# Antibody substitutions against a Cloacibacterium sigma factor

The site on this sigma-70 family RNA polymerase sigma factor from Cloacibacterium poses a mixed chemical problem. Its helices and loops place nonpolar side chains among both basic and acidic ones, so a binder has to cover greasy surface while accommodating the charges around it. All structures and outcomes here are computed, and none has been tested experimentally.

Target sequence: MNFKELISSCLQKNAQSQRELYDYLAPRLFGTCLKYAQNQDDAKDYFQESFILIFKNLHQFNFKSDLFFWAKKITINHCISQLKKNKNLAFTDLETIETHEEINEEEEFSIDQLLKLVQELPTQYKMVFNLYVLDHYSHREIAEMLNISEGTSKSNLSRAKMILKQKITSQQKNTLYYHEK

Starting antibody Fv: VH: QVQLVQSGAEVKKPGASVKVSCKASGYTFTSYVISWVRQAPGQGIEWMGWIDPKDGQANYAQKVQGRVTMTTDRSTSTAYMDLRSLRSDDTAVYYCARVEGERYLDYYLPGSIDVWGQGTTVTVSS VL: DVVMTQSPLSLPVTLGQPASISCRSSQSLLLILTRARRNWFQQRPGQSPRRLIYKVSNLDSGVPDRFSGSGSGTDFTLKISRVEAEDVGFYYCMQGLLDRITFGGGTKVEIK

Predicted structure:
């Protein structure tokens, strides 16, 4: 796929080229919306809105970075913005309880299983976990995006990890319980 | 039989570009991601990136970001790696490799590499 | 970026004796996902790499049972119970995670 020709044609409002760019980005960007949104209806809305923003800003893409990751950042920023508007979020300013324990890996655990548990987190913890662990934003960047301190970002990540460890341990305990029966 | 057959050796001057091909056979080309690595003389294996033939998405290692483009041609089941602005330290054997992994949401999770190409020697000298 | 630290870098061994190579990941997050994505490769001189171990401990087809893998946490290990002459070459660990592949620096196994 020749992205320079494709993007140039999209900027000239060619409908076939706009469809081709959409088809290229859409499957993975919908996945981005699903991991941040609280439900599928919100994910669909964020996805459509993000594409409007991507096409609006397409003239700014400079080909020095990957097109998908450029579009993904726009999509993430939009999801975060909508979550901040649609919900009264309460980030905890508690002192960080540093945990030196790693999540137990003695049994194979799928990405699907892990991400389902992440989706069960309270929204503020899910946002910080997704941004830091999954999407590689720094605590400084997260603090700016969420309008919180770096310390608050760190403490909410620690809380997210603690909750996830509890959920994983509980699943492993339930597996042993069923096996014994 | 699953095979990855690469193009022949190349000799280039600094500042030129090289495009290495990797023809896949014996499997459904769009079912697996193709990774590119290189190995400089006497050195270890360096990951350069991967491309997914299903959707054309690529991911590049930071060291080569901006100088590399990975593409595929589904009609010929061929992956390509184009490295530009060559320097003498790009002299290496370049391998394509078939990646076993999972696609989930907006991620690809590589698991392993089960098939390697035979390698393509690229020499960059004045 | 994740760094895979492999040791030793050079491993001279006596025929018939055991050998052990270790790999440590700098990745401390998502460790529960890494078991399925940890591998060992052998590269004989002048050849492409060959997979030995996948999913930490599973032998690939045609790999002799003198090879074994183990690991937990950030660490995983390749062992050869009795080194044979054909085991000479380079060994690489590999880990895949979230869009990235990372190789260890390699270990040269050679007979004393």

Antibody residues are marked HC (heavy chain) or LC (light chain) and numbered sequentially along each chain. Unmarked residues belong to the target. Each round modifies the running best, initially the starting antibody, and is compared with it.

## Round 1: HC Asp106→Trp / LC Leu33→Ile

HC Asp106, in CDR-H3, forms salt bridges with Lys35 and Lys72, hydrogen-bonds to Thr32 and lies against Arg28 and Gly31. LC Leu33, in CDR-L1, touches Ile111 and Leu114.

Predicted affinity decreases sharply, and the pair is dropped. The pose shifts, and HC Trp106 rests on Gly31, Leu34 and Lys35 without the aspartate's polar bonds. LC Ile33 keeps the leucine's partners, so the lost carboxylate is the likelier cause, though neither substitution is tested alone.

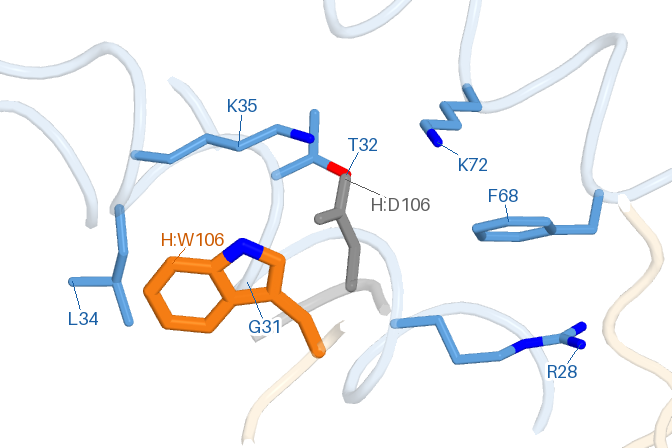
HC Asp106→Trp near Thr32, Lys35 and Lys72, with the old side chain gray, the new one orange and target residues blue. Here and below, any dashes link polar atoms that lie close in one sampled model; the description keeps to bonds found in a majority of the models.

## Round 2: LC Leu31→Glu

LC Leu31, in CDR-L1, only grazes Glu102 and Glu105.

Predicted binding is weaker, so leucine stays. LC Glu31 finds no lasting partner, and an added negative charge is probably unwelcome beside this acidic loop.

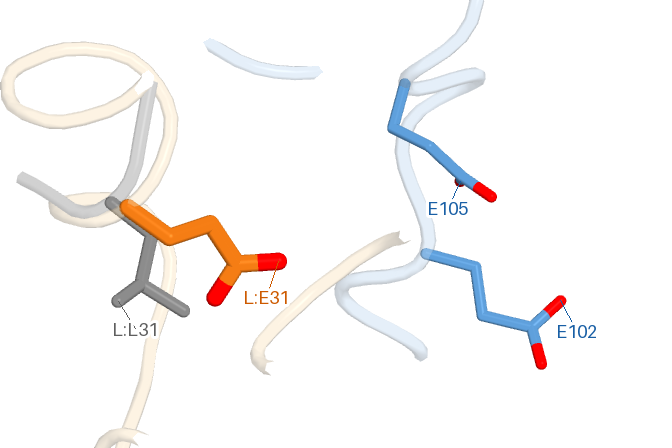
LC Leu31→Glu with Glu102 and Glu105.

## Round 3: HC Gln57→Lys / LC Leu31→Glu

HC Gln57, in CDR-H2, lies against Arg28 and Phe68, while LC Leu31 brushes the acidic loop.

The modelled interaction gets much weaker, and both are discarded. No reliable pose emerges. The loss exceeds that from LC Glu31 alone, which implicates HC Lys57, perhaps through repulsion by Arg28.

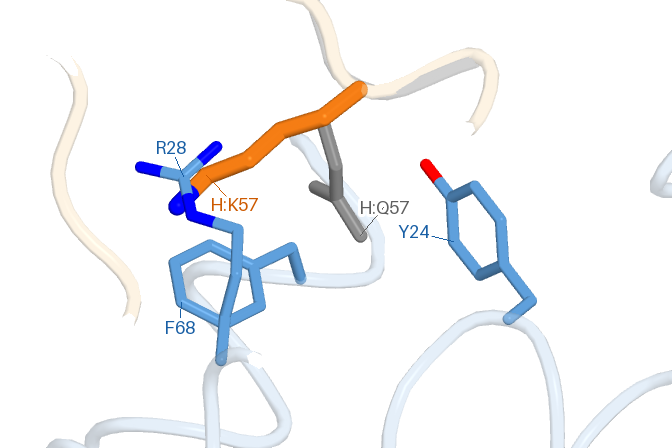
HC Gln57→Lys, overlaid on the earlier pose, with Tyr24, Arg28 and Phe68.

## Round 4: HC Gln57→Trp / HC Tyr107→His

HC Gln57 again starts against Arg28 and Phe68. HC Tyr107, in CDR-H3, contacts Lys35 and Leu134.

Predicted affinity increases, making this the running best. In a shifted pose, HC Trp57 lies on Arg28, and HC His107 hydrogen-bonds to Lys35 while still touching Leu134. An indole suits an arginine neighbor and an imidazole can accept a lysine's hydrogen bond, so either substitution could be responsible.

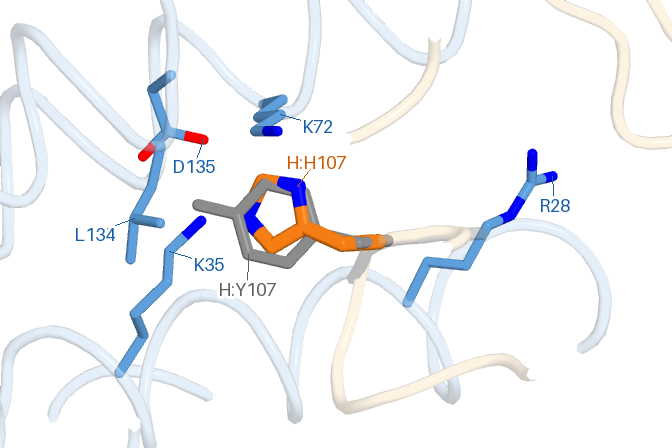
HC Tyr107→His with Lys35, Leu134 and Asp135.

## Round 5: HC Ala58→Pro

HC Ala58, in CDR-H2, has no consistent contact with the target.

The modelled interaction gets stronger, and proline is carried forward. It only skims Asp66, but the pose moves: HC Trp57 reaches Leu25, HC Tyr60 meets Asp66 and HC Tyr104 regains Ile111. Proline may act by restricting the backbone in a way that seats its neighbors better.

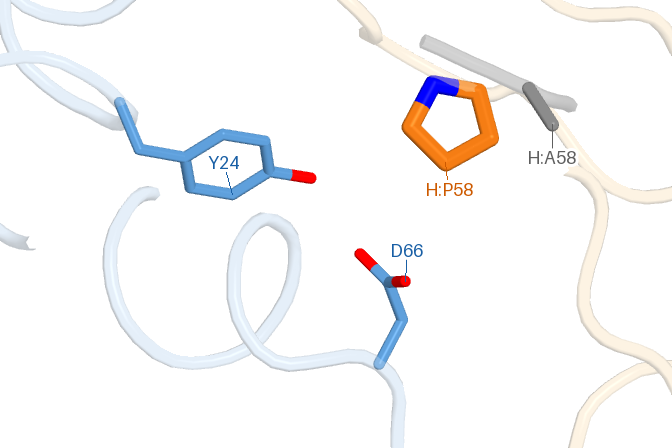
HC Ala58→Pro with Tyr24 and Asp66.

## Round 6: HC Leu109→Met

HC Leu109, in CDR-H3, rests on Ile111.

Predicted binding is about the same, and leucine remains. Methionine makes the same contact, suggesting that either nonpolar chain can cover this spot.

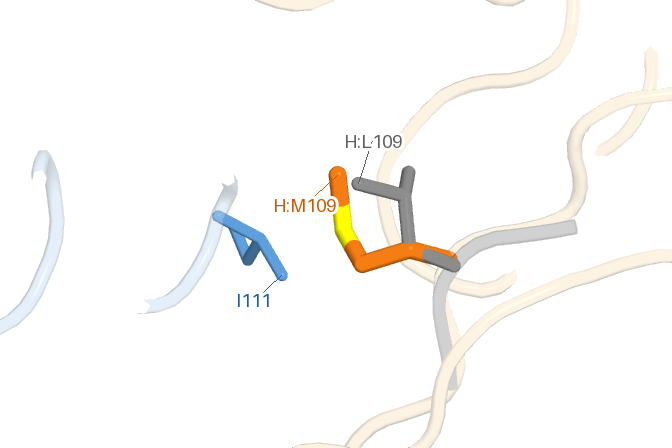
HC Leu109→Met with Ile111.

## Round 7: HC Pro58→Glu / HC Asp106→Gly

HC Pro58 lightly touches Asp66, and HC Asp106 bonds with Thr32, Lys35 and Lys72.

Predicted binding is far weaker, so neither is kept. The complex has no dependable pose. Glycine cannot make the aspartate's side-chain bonds, while glutamate removes proline's constraint and brings an acid near Asp66. Either could do the damage.

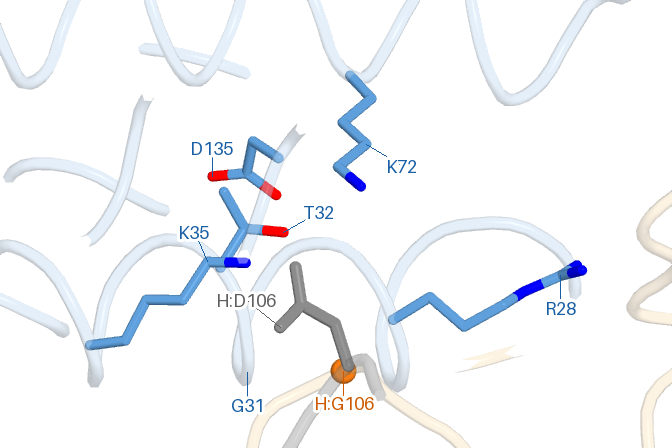
HC Asp106→Gly with Arg28, Thr32, Lys35 and Lys72.

## Round 8: HC Pro110→Ile

HC Pro110, in CDR-H3, does not engage the target steadily.

Predicted affinity is essentially unchanged, and the running best stands. Isoleucine finds no partner either. HC Tyr104 loses contact with Ile111 and Asp112, at no evident net cost.

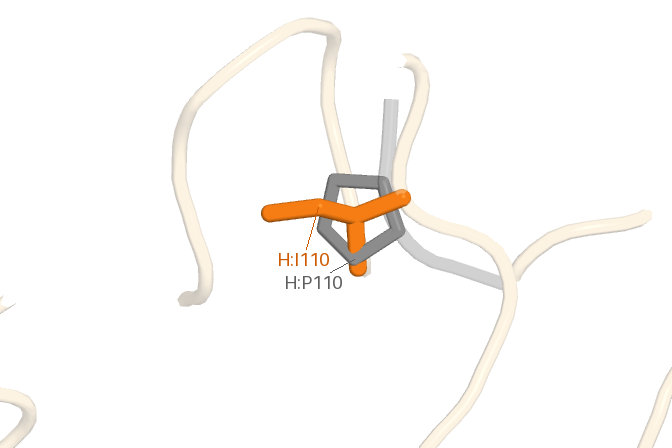
HC Pro110→Ile, with no target residue near enough to draw.

## Round 9: HC Arg103→Glu

HC Arg103, in CDR-H3, sits close to Arg28, another positive charge.

The modelled interaction gets much weaker, and arginine is retained. The variant yields no trustworthy pose, although reversing the charge might be expected to relieve repulsion. The contacts do not explain this; the arginine may help support its own loop.

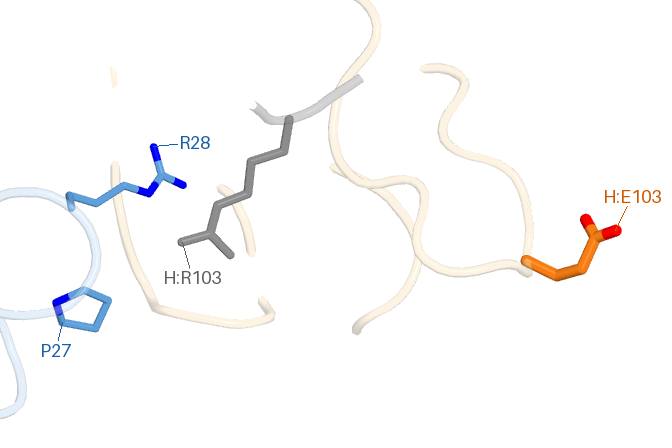
HC Arg103→Glu, overlaid on the earlier pose, with Pro27 and Arg28.

## Round 10: HC Pro53→Ile / LC Leu98→Val

HC Pro53, in CDR-H2, lacks a regular target partner. LC Leu98, in CDR-L3, touches Ile111 and Leu134.

Predicted binding is stronger, and both substitutions join the running best. With the pose shifted, LC Val98 contacts Leu134 and His136 and makes a backbone hydrogen bond to His136. HC Asp106 adds a backbone bond to Arg28. The shorter valine may allow a closer approach, but HC Ile53, though still without target contact, could contribute by reshaping its loop.

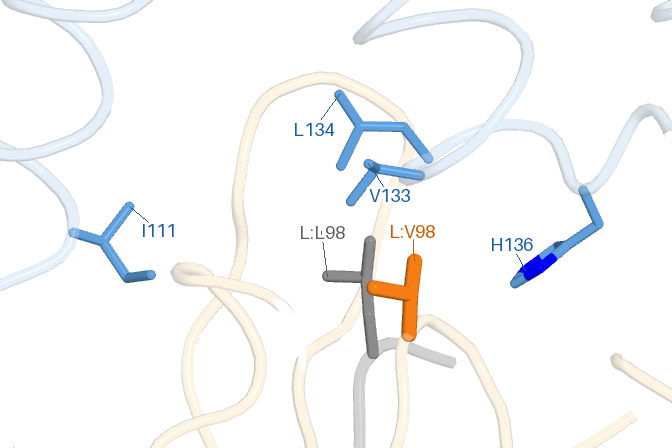
LC Leu98→Val with Ile111, Val133, Leu134 and His136.

## Round 11: HC Leu105→Lys

HC Leu105, in CDR-H3, covers Gly31, Leu34 and Lys35.

Predicted affinity decreases, so leucine stays. Lysine keeps Gly31 and Leu34 but loses Lys35, probably because a positive charge fits poorly on a nonpolar patch bordered by another lysine.

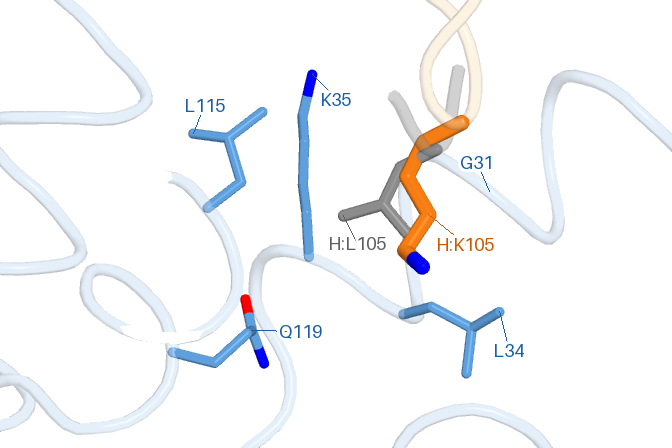
HC Leu105→Lys with Gly31, Leu34 and Lys35.

## Round 12: LC Leu31→His

LC Leu31 has only marginal contact with Glu102 and Glu105.

The modelled interaction holds about level, and histidine is not adopted. Like glutamate earlier, it makes no steady contact. That suggests the glutamate's penalty comes from its charge more than from losing leucine.

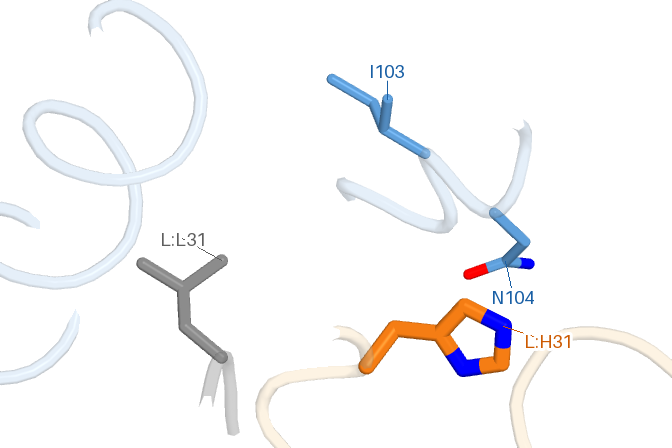
LC Leu31→His near Ile103 and Asn104, with the old binder overlaid on the new pose.

## Round 13: LC Leu33→Arg / LC Asp99→Glu

LC Leu33 no longer touches the target consistently. LC Asp99, in CDR-L3, brushes Lys72, Leu134 and His136.

Predicted binding is weaker, and the pair is set aside. Yet LC Arg33 hydrogen-bonds to the Phe109 backbone and lies on Ser110 and Ile111, while LC Glu99 forms a salt bridge with Arg28. These gains may not repay the cost of taking charged groups out of water, and HC Arg103 also ends up near the like-charged Arg28.

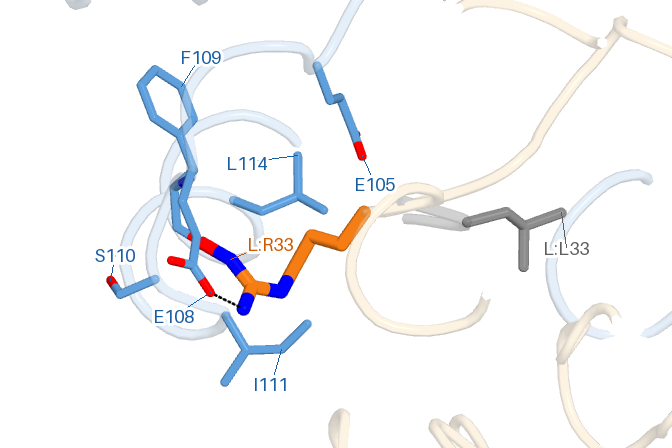
LC Leu33→Arg with Phe109, Ser110 and Ile111, the old binder overlaid on the new pose.

## Round 14: LC Asp99→Glu

Here LC Asp99, at the fringe of Lys72, Leu134 and His136, is changed alone.

Predicted affinity decreases, and aspartate remains. Glutamate merely grazes His136, with no bridge to Arg28, while HC Trp57 loses Leu29 and HC Tyr60 loses Asp66. The longer chain seems to disturb the fit, and could account for the previous round's loss without LC Arg33.

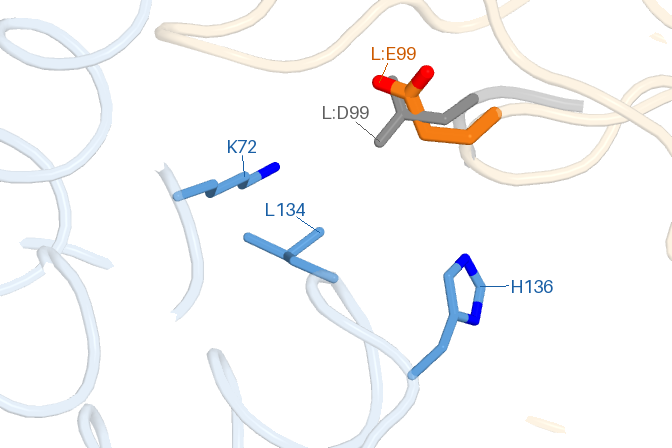
LC Asp99→Glu with Lys72, Leu134 and His136.

## The resulting design

The best design overall comes from round 10 and carries HC Pro53→Ile / HC Gln57→Trp / HC Ala58→Pro / HC Tyr107→His / LC Leu98→Val. Its predicted binding is far stronger than the starting antibody's, and its interface is modelled with confidence.

Final sequences: VH: QVQLVQSGAEVKKPGASVKVSCKASGYTFTSYVISWVRQAPGQGIEWMGWIDIKDGWPNYAQKVQGRVTMTTDRSTSTAYMDLRSLRSDDTAVYYCARVEGERYLDHYLPGSIDVWGQGTTVTVSS VL: DVVMTQSPLSLPVTLGQPASISCRSSQSLLLILTRARRNWFQQRPGQSPRRLIYKVSNLDSGVPDRFSGSGSGTDFTLKISRVEAEDVGFYYCMQGLVDRITFGGGTKVEIK

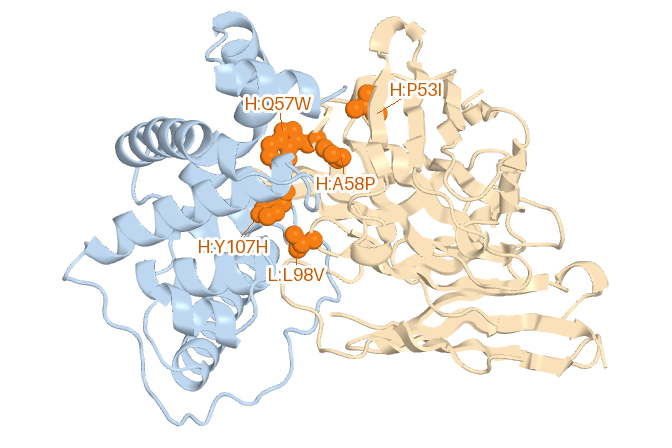
The whole final complex, with the target pale blue, the binder pale orange and the substituted side chains as orange spheres.

## What this target wants

The predictions favor acids and an aromatic ring against the basic helical face. HC Asp106 bridges Lys35 and Lys72, and both variants that replace it fare much worse, though each carries a second change. HC Asp52 and HC Asp55 pair with Arg28, while HC Trp57 covers Leu25, Arg28, Leu29 and Phe68, with HC Pro58 beside it. HC His107 hydrogen-bonds to Lys35 and Asp135.

On the nonpolar patches, the predictions favor aliphatic side chains: HC Leu105 on Gly31 and Leu34, leucine or methionine at HC 109 on Ile111, and LC Val98, introduced with HC Ile53, at Leu134 and His136.

They argue against lysine at HC 105 and probably HC 57, glutamate at LC 31, and lengthening LC Asp99. HC Arg103 is best retained despite its like-charged neighbor, since an apparently complementary charge does not ensure stronger predicted binding here.